User: What chemical problem does this site on the Gammaproteobacteria type II toxin-antitoxin system RelE/ParE family toxin pose?

Expert: A binder has to cover hydrophobic side chains on helices and a strand while accommodating the charged and polar groups among them. All structures and outcomes here are model predictions, not measurements, and real binding may differ.

User: The target is: MYKIELSTAAAKIYLRLPFSVRSQMDSRLQLLAQDPYARNNNIKLLTGEKGCYRLRVGDWRIIYEIVNDSLTIYVIKIGQRKEVYIHEDAPTDYLKK

The starting 63-residue minibinder is: MSEAEERIADEMEYRIEKKGEDPEELEEEFERLIEEQGFGPARARMLKAVARALAADVARRRR

Backbone model:
Amino acid sequence: MYKIELSTAAAKIYLRLPFSVRSQMDSRLQLLAQDPYARNNNIKLLTGEKGCYRLRVGDWRIIYEIVNDSLTIYVIKIGQRKEVYIHEDAPTDYLKK
Amino acid sequence: MSEAEERIADEMEYRIEKKGEDPEELEEEFERLIEEQGFGPARARMLKAVARALAADVARRRR
């Protein structure tokens, strides 16, 4: 079973997620940790970055990488659908509106 | 319960910003708080992962 680790940014966002969203993410990440390569319609390989994936949970997206050397799923970012698209090439802070 | 979870989250965010925190003690205290609340195993595992991430961030900032 893979371990789950989070970036500081992802950890802070996780703490503030609505309870129902958090519950869904917990379940999805648990399944991911059991078999990160199982077929899953909610997972997409992101182009342009080696080993970087997106997991969909309702209106939220989890960006993560699989670190096979340490059997770790490293969660890079948690964001809502539109925020994730905006961030695919650039940091969010320069896209303020 | 939702209020208890918010209180734990508030405590975590407060403690990671305080100066002089020992990251190993901080992580152990967060794990204790999580265990005391009696979350389900999936939730507890995620909150402990959050605690590890925040403690590691504190360790990095102490330099």

Call the running best the parent. What do the binder substitutions A42->Y and M46->Y do?

Expert: They bring a large predicted loss, with no reliable pose. In the parent's third helix, A42 grazes target D26, while M46 lies against target I4, L6, Y14, D26 and L29. Rigid rings may not fit where a methyl group and a flexible chain do.

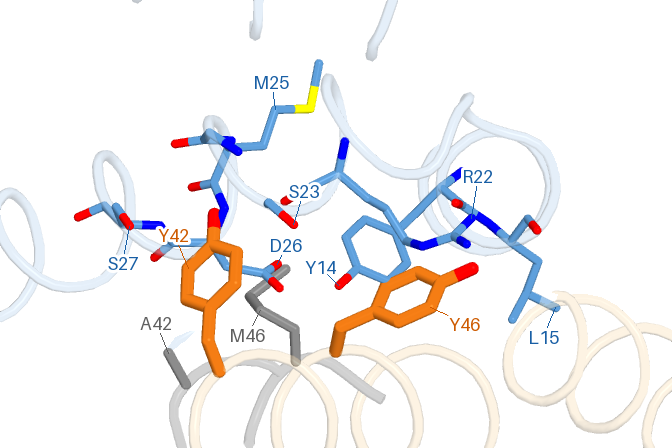
A42->Y and M46->Y laid onto the parent's pose near target Y14 and D26, with old side chains gray, new ones orange and target residues blue. Only one of the repeated predictions is pictured each time, with dashes for its possible hydrogen bonds; the discussion ignores those that don't recur across predictions.

User: And V50->I with A53->G?

Expert: This candidate scores far below the parent and cannot be placed confidently. In the parent, V50 meets target A11, Y14 and L15, and A53 meets L6. Isoleucine could crowd its spot, while glycine removes a methyl and tends to weaken helices.

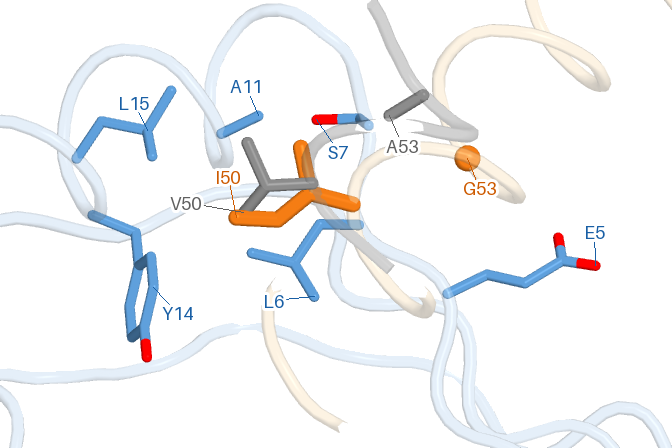
V50->I and A53->G near target L6, A11 and Y14.

User: What about D10->E and R43->S?

Expert: They score about level. Position 10, in the first helix, loses its salt bridge to target R16. S43 hydrogen-bonds to target D26, giving up arginine's salt bridge there but also its like-charge approach to R22. These effects may cancel.

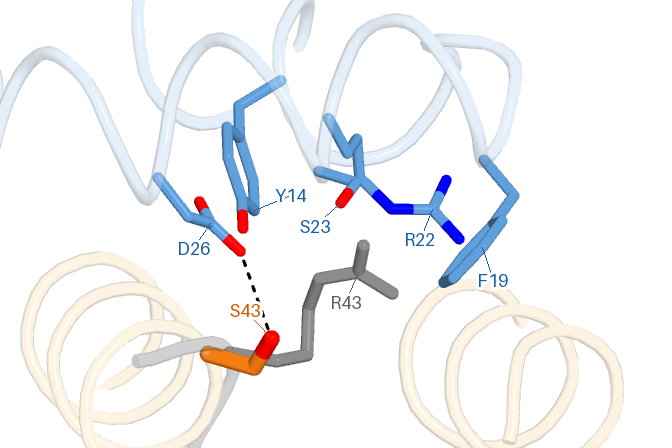
R43->S near target R22, S23 and D26.

User: How do M12->L and L47->V fare?

Expert: They give a predicted loss. M12 rests on target L15, and L47 brushes Y14 and L15. Neither replacement keeps steady contact, perhaps because both are shorter.

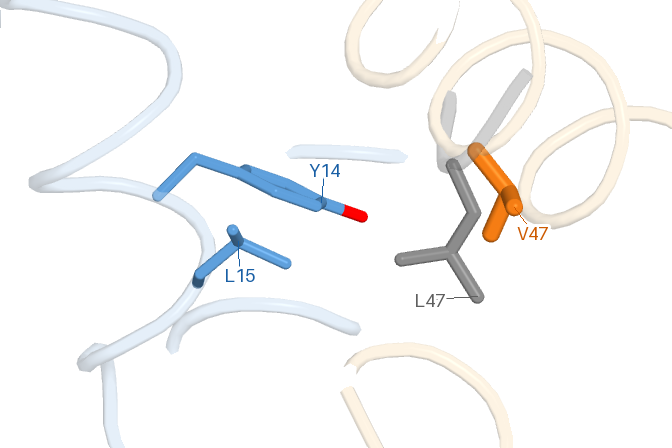
L47->V near target Y14 and L15.

User: Suppose A9->H, V50->F and L54->F go in together?

Expert: The candidate falls far below the parent, without a dependable pose. The original residues cover target A11, K12 and L15 between them, and rings there may hold the surfaces apart.

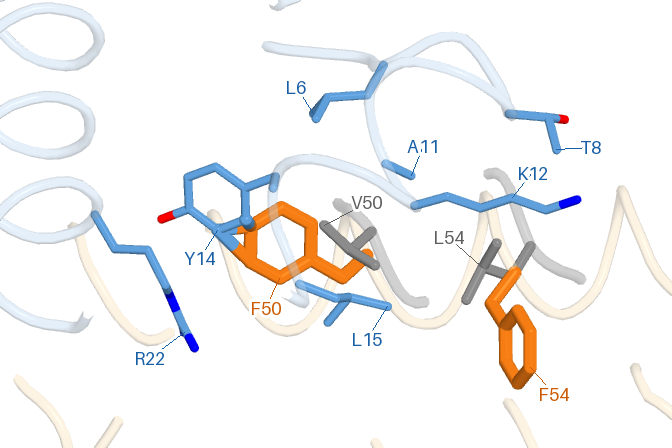
V50->F and L54->F near target A11, K12 and L15.

User: What comes of M1->Q and R45->M?

Expert: A predicted gain, making this the new parent. R45 only skims target Q30, whereas M45 settles against I4, L29 and Q30, which plausibly suit an uncharged, greasy chain. Binder A49 and V50 also pick up target L6. Position 1 has no steady contact either way, so M45 is the likelier cause, though it is not tested alone.

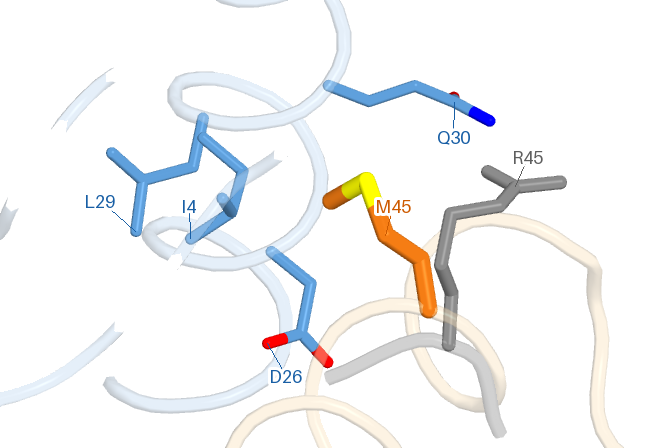
R45->M near target I4, L29 and Q30.

User: Now A9->L, R43->S and M45->R?

Expert: There is no clear change, so the parent stays. R45 gives up methionine's packing, and S43 again hydrogen-bonds to target D26. L9 adds target R22 to its L15 contact, and binder E6 pairs with R22, possibly compensating.

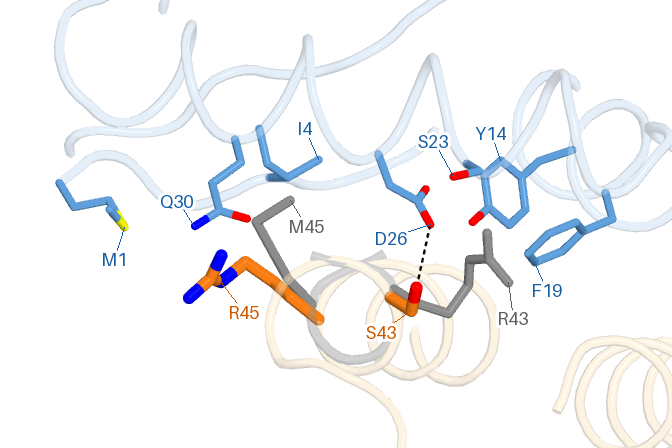
R43->S and M45->R near target I4, D26 and Q30.

User: And E13->Q with A42->L?

Expert: That scores below the parent. Position 13 still just brushes target L15 and R16, and L42 touches D26 and Q30 as alanine does. However, binder M45 loses target I4 and L29, suggesting that extra bulk displaces it.

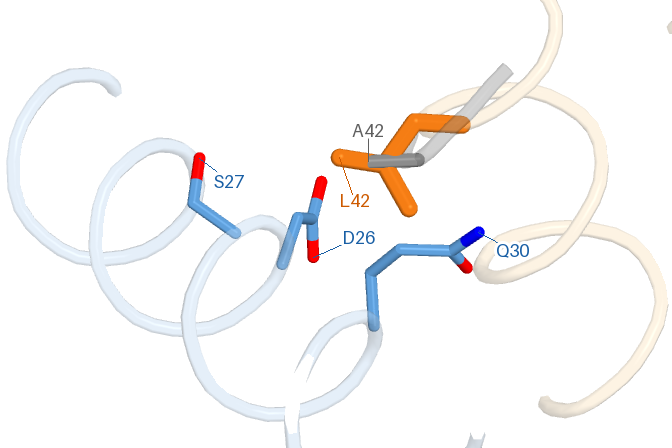
A42->L near target D26, S27 and Q30.

User: What happens with M45->K, A49->L and A53->L?

Expert: The predicted loss is large, and the pose becomes uncertain. Lysine brings charge to the spot by target I4 and L29. The alanines sit against the strand carrying I4 and L6, where leucines may lack room.

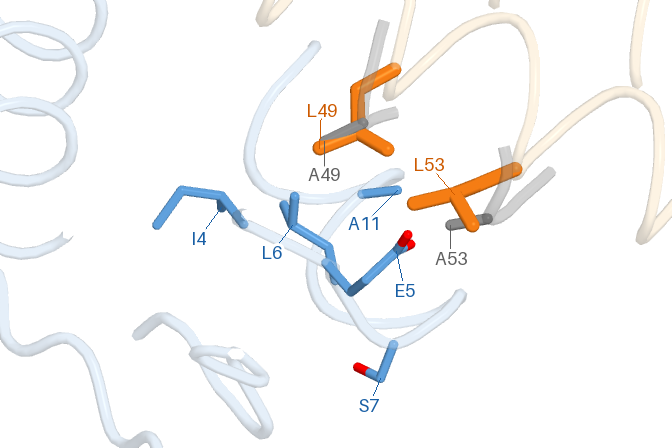
A49->L and A53->L near target I4 and L6.

User: How about V50->L and D57->M?

Expert: The pair scores below the parent. L50 keeps valine's target partners, L6, A11, Y14 and L15, and M57 keeps T8. The contacts don't explain the drop.

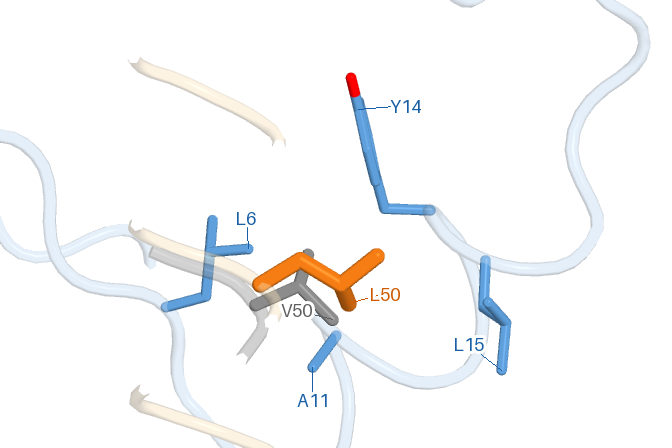
V50->L near target L6, A11, Y14 and L15.

User: Take A9->E, P41->R and A42->M.

Expert: These produce a predicted loss. E9 adds a salt bridge to target R22, while R41 drops proline's faint touch on Q30. M42 reaches target L29, but binder M45 loses L29 and Q30, so the methionines may compete for space.

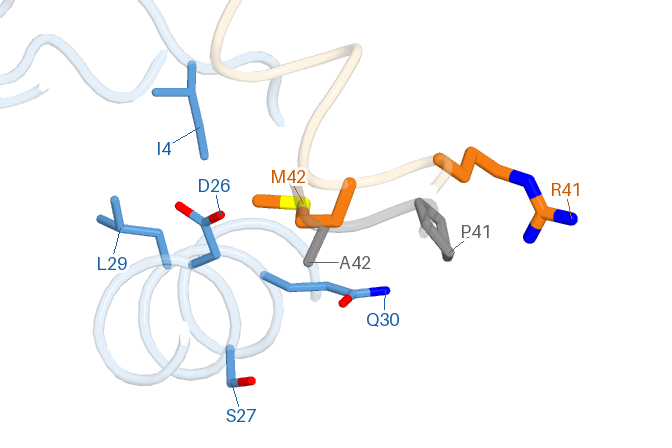
P41->R and A42->M near target D26, L29 and Q30.

User: What of A42->R, V50->N and L54->F?

Expert: The candidate scores far below the parent, with no trustworthy placement. Asparagine puts a polar amide where valine meets target L6, Y14 and L15, which is probably costly. Added bulk near target D26 and A11 could also contribute.

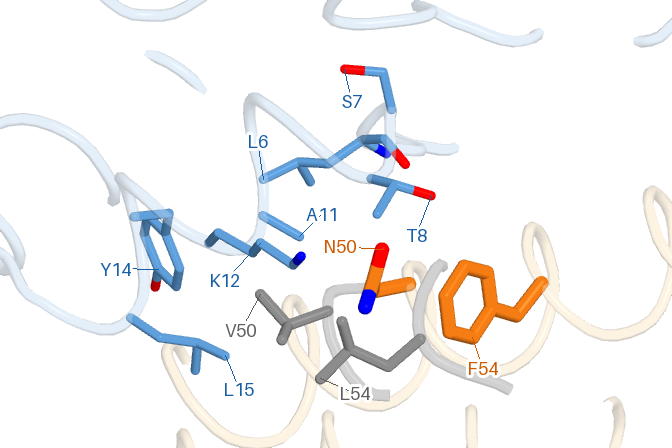
V50->N and L54->F near target A11, Y14 and L15.

User: And glutamines, A42->Q and A53->Q?

Expert: A predicted loss follows. Q53 extends beyond target L6 to S7, T8 and A11, hydrogen-bonding to T8. But Q42 loses target D26, and binder M45 leaves I4, L29 and Q30. The new contacts apparently cannot repay that.

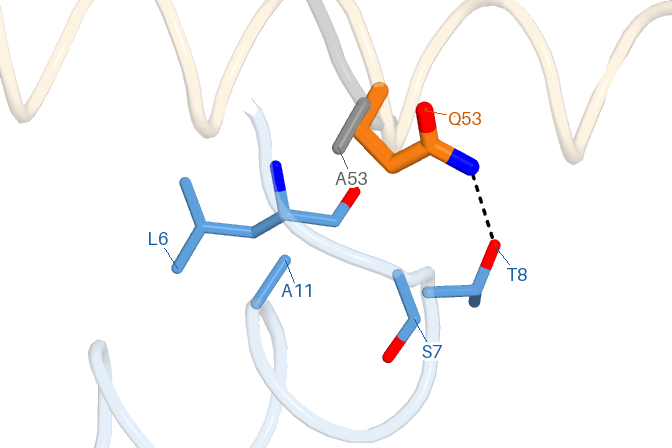
A53->Q near target L6, S7, T8 and A11.

User: Where do L47->K and A53->S land?

Expert: Far below the parent, with the binding arrangement unresolved. The parent's L47 skims target Y14 and L15, and A53 rests on L6. A charge and a hydroxyl may both suit these nonpolar neighbours poorly.

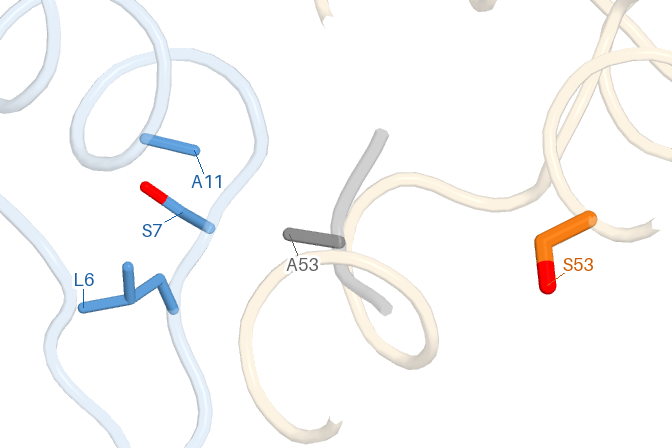
A53->S laid onto the parent's pose near target L6, S7 and A11.

User: What do A49->I and D57->N give?

Expert: A predicted loss. N57 retains target T8, but I49 trades L6 for E5 while keeping I4. Binder M45 loses target I4, and A42 and R43 come off D26, as though the branched side chain props the helix away.

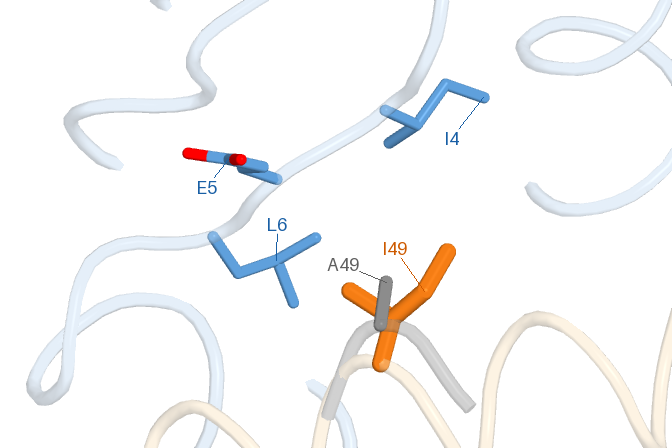
A49->I near target I4, E5 and L6.

User: And A9->L, E13->K and R43->M?

Expert: This candidate scores above the parent and replaces it. L9 shifts from target L15 to R22, while K13 lies against L15, which glutamate only grazes. M43 gives up the D26 salt bridge but removes a positive charge beside target R22, which pairs with binder E6. Binder I16 also meets target K12. Relieved repulsion and better first-helix packing may help, but no substitution is isolated.

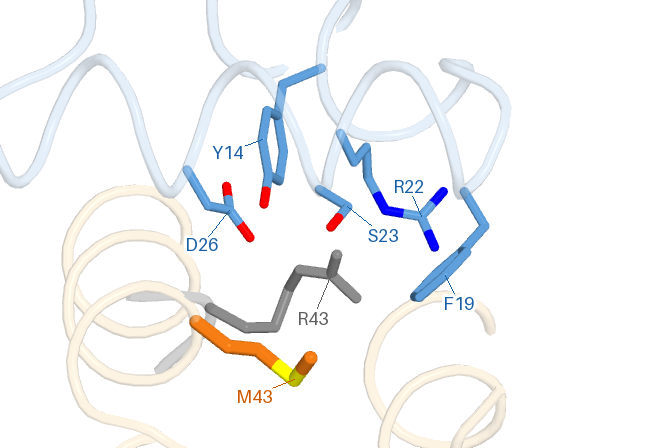
R43->M near target R22, S23 and D26.

User: How about Q1->R, P41->T and A42->E?

Expert: They score below the new parent. Position 1 stays on target F19, and position 41 still skims Q30. E42 adds a hydrogen bond to target S27, but brings an acid near D26, and binder M45 loses L29. Either could offset the new bond.

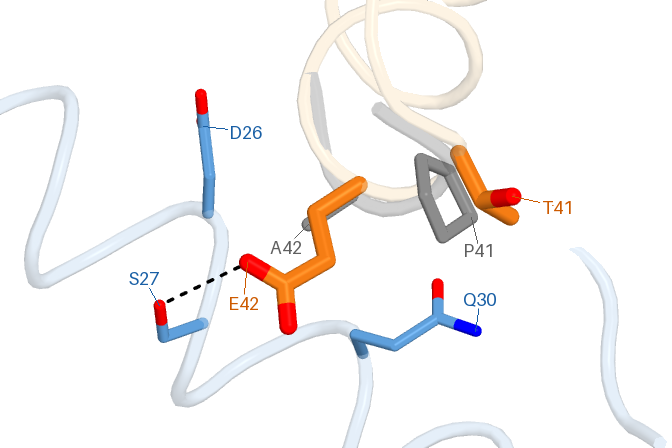
P41->T and A42->E near target D26, S27 and Q30.

User: Which design is best overall?

Expert: The one carrying M1->Q, A9->L, E13->K, R43->M and R45->M. It scores far above the start, with a confidently predicted interface.

Its sequence is: QSEAEERILDEMKYRIEKKGEDPEELEEEFERLIEEQGFGPAMAMMLKAVARALAADVARRRR

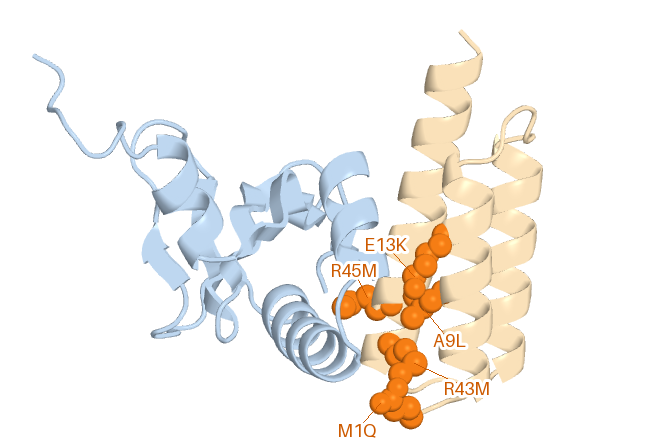
The final complex, with the target pale blue, the binder pale orange and side chains that differ from the start as orange spheres.

User: So what does this target want from a binder?

Expert: The predictions favor a close-fitting, largely nonpolar face on the third helix. Flexible methionines at binder positions 45 and 46 together cover target I4, L6, Y14 and L29. Valine at 50 sits among L6, Y14 and L15, and alanines at 42, 49 and 53 appear to let the helix lie close.

Around that core, binder E5 and E6 pair with target R22, while R52 bonds to the strand at I4 and E5. L9 lies against target R22, and M12 and K13 cover L15. Position 43 does not seem to need its positive charge.

The predictions disfavor rings in the core, bulk at 42 or 49, and replacing V50 or A53, though these substitutions always come with others. They also caution against adding a hydrogen bond or salt bridge at the expense of hydrophobic packing.